# Tuning a nanobody against ComEA

The target is competence protein ComEA from an Oceanospirillaceae bacterium: MKFIPFISALCLSLMLSWSPLSFGAGESINLNTANAQEIAEALSGVGPVKALAIIALRDELGGFTDINQLLKVKGIGVSTIQRIGEQIVLE

The starting nanobody, numbered sequentially along its chain: QVQLQESGGGLVQAGGSLRLSCAASGSIGRVNIMGWYRQAPGKEREFVAGIYGGTNTVYADSVKGRFTISRDNAKNTVYLQMNSLKPEDTAVYYCAVELLIITFETGTITIDKQYWGQGTQVTVSS

All structures and binding outcomes here are computed predictions, not measurements.

## Step 1: I33D/V58Y

The binder's I33, in CDR1, rests on target L52. V58, in CDR2, touches target A36, Q37, P48 and L52. With I33D/V58Y, predicted binding falls far below that of the parent sequence, the best design so far.

No reliable complex emerges. A charge against leucine or a crowded ring could be responsible.

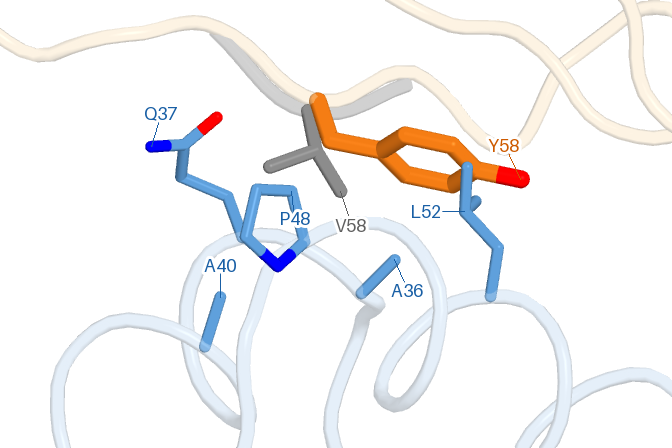
V58Y, overlaid on the parent's pose near target Q37, P48 and L52, with the old side chain gray, the new one orange and target residues blue. Throughout, dashed lines are the polar contacts of just the one model drawn; the discussion ignores those that don't recur across predictions.

## Step 2: V31I/Q114T

V31 in CDR1 grazes target A56 and E60, while Q114 in CDR3 makes no lasting contact. Predicted binding goes up, and this becomes the parent sequence.

I31 settles against target E60, perhaps thanks to its extra carbon, while T114 stays unengaged. The binder's L100 and T108 also gain contact with target A53 and K74, respectively.

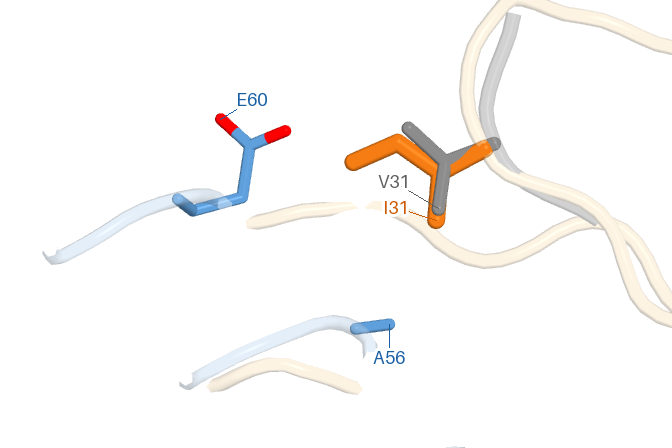
V31I beside target A56 and E60.

## Step 3: I33A/G50W/T57S/V58S

I33 and V58 both lean on target L52, which CDR2's G50 and T57 only brush. These changes are likely very detrimental to binding, and are dropped.

The model finds no convincing pose. Trimming two hydrophobic contacts may hurt, as may fitting tryptophan in place of glycine.

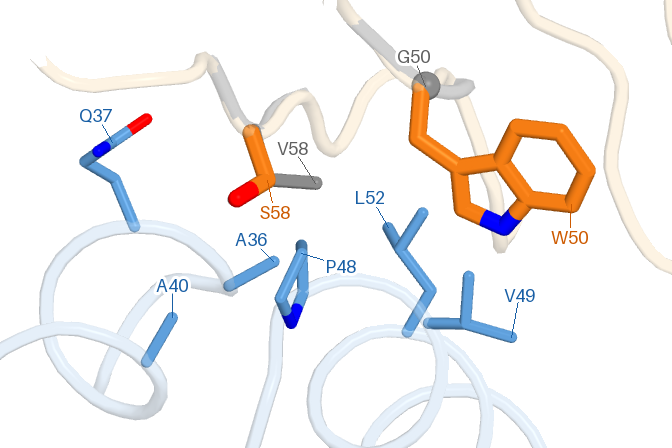
V58S and G50W, overlaid on the parent's pose near target P48, V49 and L52.

## Step 4: I33F/Y52S

I33 touches target L52. CDR2's Y52 covers target L52, I55 and A56 and hydrogen-bonds to D59. After these changes, the complex is predicted to be much less stable, so the parent stays.

F33 reaches target V49, L52 and A53, but S52 hardly meets the helix, and the binder's T108 loses target K74. The added phenyl ring apparently cannot replace the lost tyrosine, or is itself a poor fit.

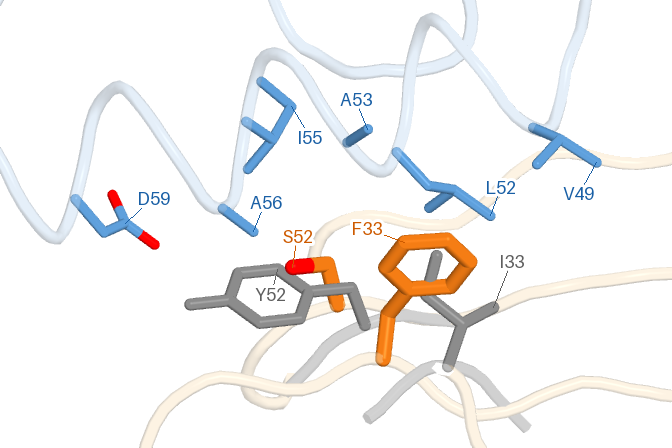
Y52S and I33F along target V49, L52, A56 and D59.

## Step 5: G50D/Y52M/T108D/I111Q

G50 skims target L52, and Y52 lies along the same helix. In CDR3, T108 contacts target K72 and K74, and I111 grazes V49. The set is predicted to be highly unfavorable for binding and is discarded.

No pose is trustworthy. Aspartate beside target L52 is one suspect, since burying charge is costly.

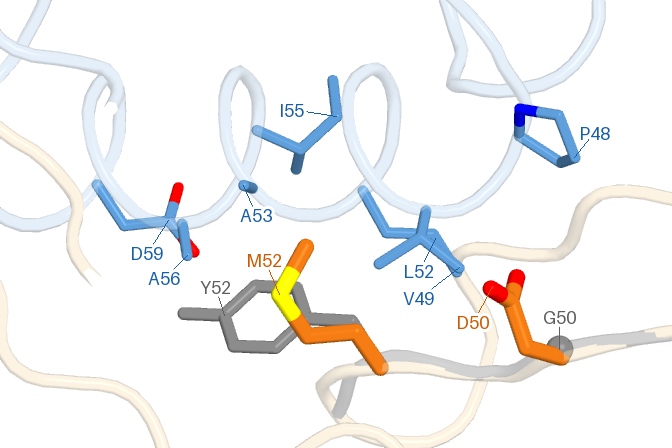
Y52M and G50D, overlaid on the parent's pose near target P48, L52 and D59.

## Step 6: Y52M/T57E

Y52 supplies packing and a hydrogen bond to target D59, while T57 lightly touches target A36, Q37 and L52. Predicted binding is about flat, and the parent sequence stands.

M52 still covers target L52, I55 and A56, and E57 remains peripheral. The hydrogen bond disappears, as does binder I109's contact with target L57. That bond seems dispensable, and Y52M alone probably does not explain step 5.

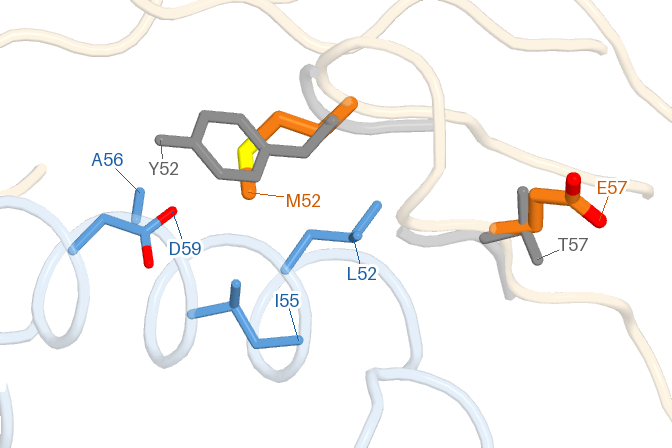
Y52M and T57E, with target L52, I55, A56 and D59.

## Step 7: G53R/G54K/L99N/T110E

G53 and G54 in CDR2 and L99 in CDR3 have no stable contacts. T110 lies against target K74. Predicted binding improves, and all four changes carry forward.

R53 forms a salt bridge with target D59, and E110 forms one with target K74. K54 and N99 find no partner. Complementary charge is the likely explanation, though no single change can be credited.

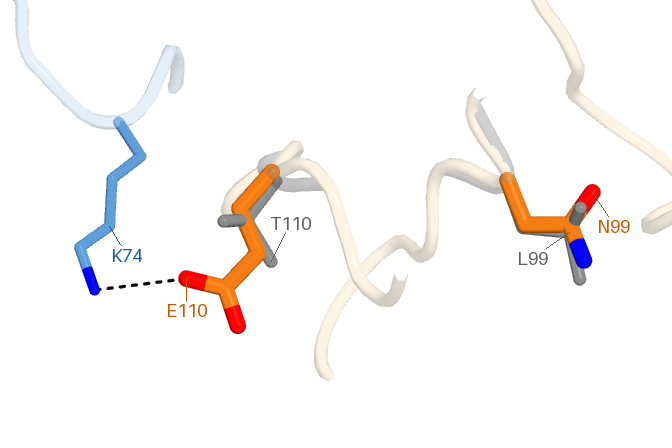
T110E and L99N, with target K74.

## Step 8: E98Y/G107E

In CDR3, E98 contacts target V49, and G107 just reaches target L57 and K72. The pair is likely neutral for binding and is not kept.

Y98 retains target V49 and E107 picks up target L61, while the binder's T108 loses target K74. The gain and loss may cancel.

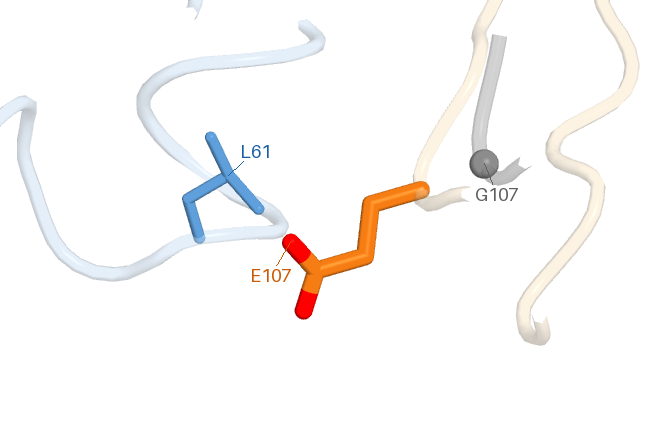
G107E beside target L61.

## Step 9: T103D/T108I

CDR3's T103 has no regular partner, and T108 sits against target K72 and K74. The modelled complex is about equally stable afterwards, leaving the parent in place.

D103 remains unengaged and I108 touches the same lysines, suggesting that threonine's hydroxyl matters little here.

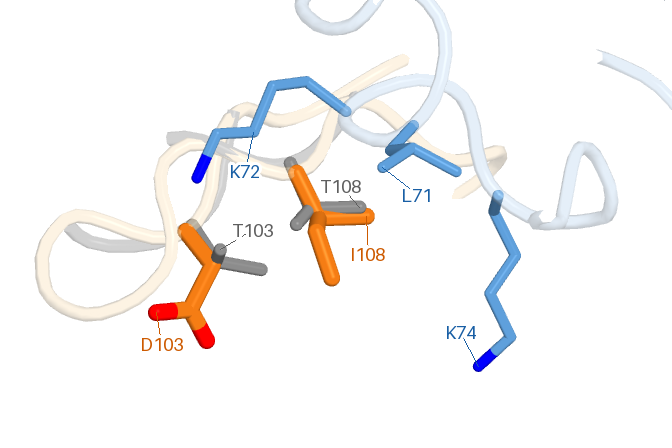
T108I and T103D, with target L71, K72 and K74.

## Step 10: Y52D/T108I

Y52 spans target L52, I55, A56 and D59, and T108 meets target K72 and K74. The changes are predicted to be roughly neutral, and neither is adopted.

I108 keeps both lysines, but D52 makes only glancing contact, and the binder's I109 loses target L57. Binder K54 takes over from R53 in bridging to target D59. The contacts do not explain why losing the ring costs so little.

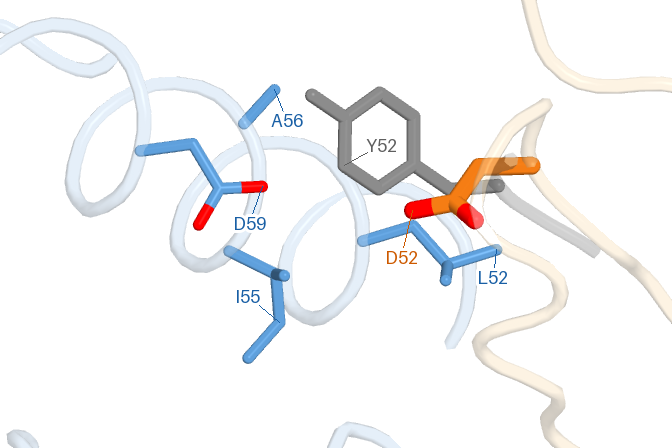
Y52D near target L52, I55, A56 and D59.

## Step 11: Y52W/V58W

Y52 and V58 share target L52, with V58 also touching target Q37 and P48. Predicted binding drops below the parent's, so both are retained as they were.

W52 keeps target I55, A56 and the D59 hydrogen bond, and W58 contacts target A36, Q37 and P48. Neither sits on target L52, so these larger rings may fit poorly around it.

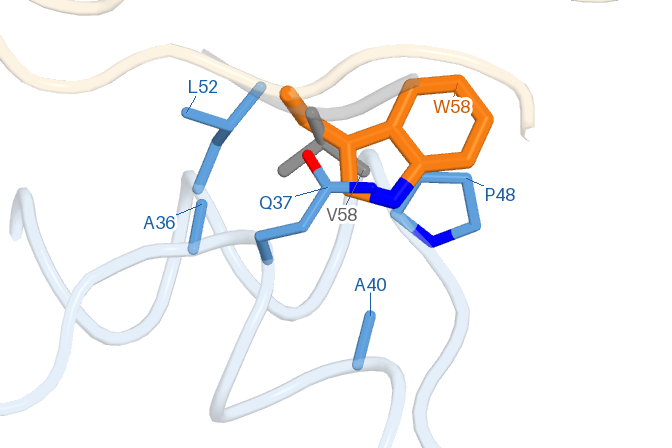
V58W among target A36, Q37, P48 and L52.

## Step 12: R53I/I109V

R53 pairs with target D59. CDR3's I109 nestles against target A56, L57 and V73, and its backbone hydrogen-bonds to those of target K72 and K74. Predicted binding goes down sharply, and the parent stays.

I53 cannot form the salt bridge. V109 keeps the backbone bonds but packs only against target L57. Either loss could matter, and the valine suggests how much reach a single carbon provides.

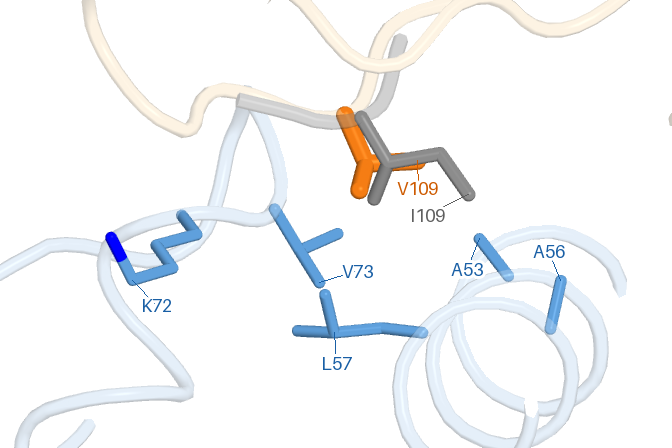
I109V near target A56, L57, K72 and V73.

## Step 13: R53Y/N56W/I102V/T108V

In CDR2, R53 bridges to target D59 and N56 touches I55. In CDR3, I102 contacts target E60, and T108 the lysines K72 and K74. The combination is likely much worse for binding, and is set aside.

The binder docks differently. Y53 meets target I55, W56 spreads over a patch including target L10, L14 and Q37, V102 shifts to target A53 and A56, and V108 disengages. The new contacts apparently do not repay those lost.

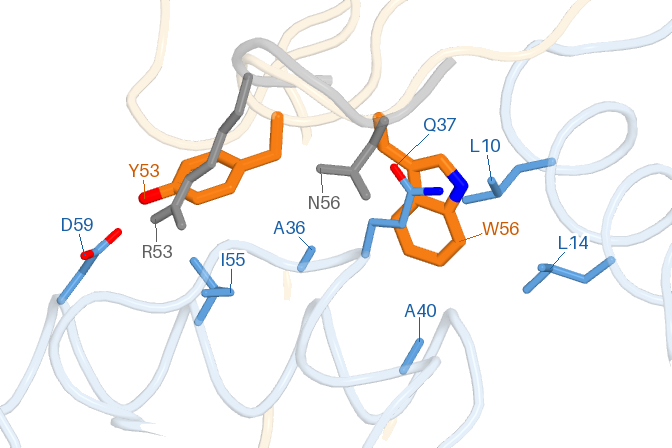
N56W and R53Y, with the parent overlaid on the new pose, near target L10, L14, Q37 and I55.

## Step 14: I33T/Y52H/N56L/I109M

I33, Y52 and N56 line the target helix around L52 and I55, while I109 sits against target A56, L57 and V73. The complex is predicted to become far less stable, so nothing carries forward.

No dependable pose results. Disturbing all three CDRs together may be too much, and the cause cannot be narrowed down.

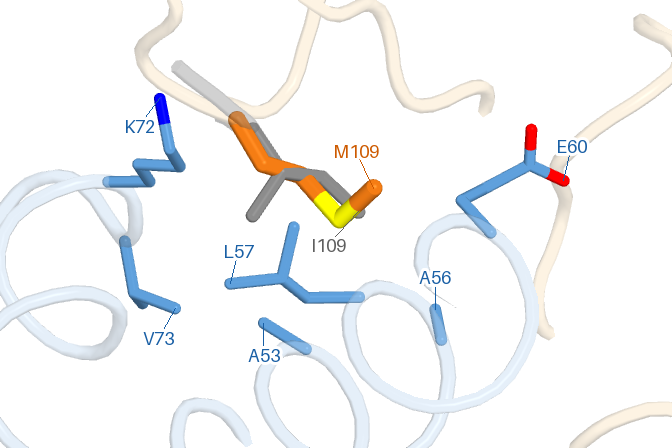
I109M near target A56, L57 and V73.

## Step 15: Y52D/I102L

Y52 lies across target L52, I55 and A56 and bonds to D59, while I102 touches target E60. The pair is predicted to be unfavorable, and the parent holds.

D52 again makes little contact, and K54 replaces R53 at target D59. L102 keeps target E60 and binder I111 gains target V49, but binder N56 loses target I55. Since Y52D was tolerated in step 10, I102L or the combination may be responsible.

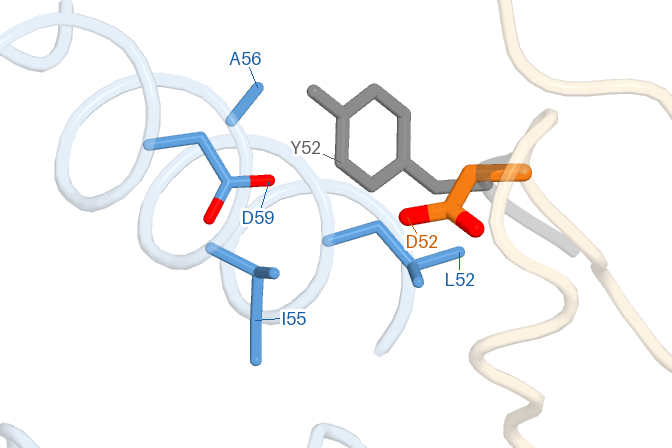
Y52D beside target L52, I55, A56 and D59.

## Step 16: G50L/E98I

G50 scarcely reaches target L52, and E98 rests on target V49. Predicted binding rises, and both changes are kept.

L50 packs against target P48 and L52. I98 only brushes target V49, which the binder's I111 now contacts. Leucine plausibly fills a hydrophobic gap without the bulk of tryptophan or the charge of aspartate, though removing E98's charge may also help.

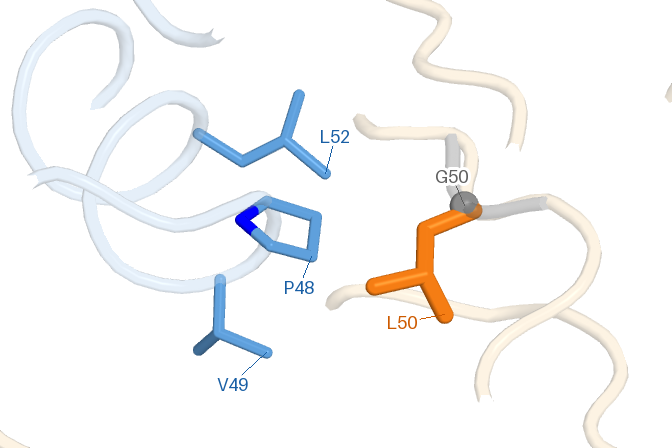
G50L with target P48, V49 and L52.

## The resulting design

The best design carries V31I/G50L/G53R/G54K/E98I/L99N/T110E/Q114T. It has a confidently modelled interface and is predicted to bind far better than the starting nanobody.

Its sequence is: QVQLQESGGGLVQAGGSLRLSCAASGSIGRINIMGWYRQAPGKEREFVALIYRKTNTVYADSVKGRFTISRDNAKNTVYLQMNSLKPEDTAVYYCAVINLIITFETGTIEIDKTYWGQGTQVTVSS

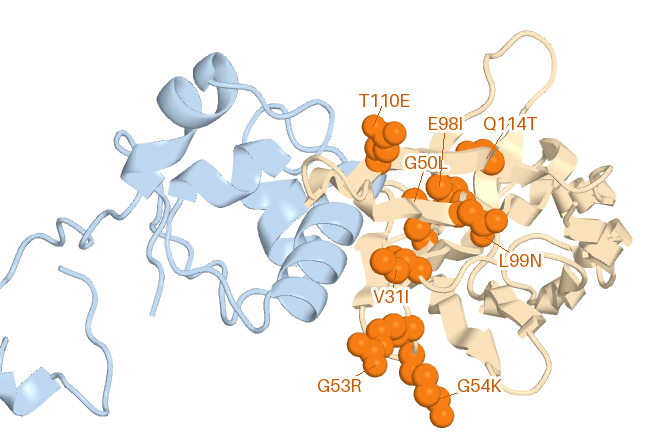
The final complex, with the target pale blue, the binder pale orange and the changed side chains as orange spheres.

## What ComEA wants from a binder

The predictions favor medium-sized hydrophobic side chains around target P48 and L52, supplied by the binder's I33, L50 and V58. Binder Y52 covers the adjoining helix, although methionine, and in one pairing aspartate, was tolerated. In CDR3, they favor I109 against target A56, L57 and V73, with its backbone bonded to the K72–K74 loop. Binder position 108 accepts threonine or isoleucine.

Around this core, they favor opposite charges: binder R53 with target D59, E110 with target K74, and the original R30 and K64 with target E60 and E41. Binder I31 and I102 add packing against target E60.

The predictions argue against large rings at binder positions 33, 50 and 58, charge at 33 or 50, and giving up R53 or I109. Each was tried only alongside other changes, so these cautions remain inferences.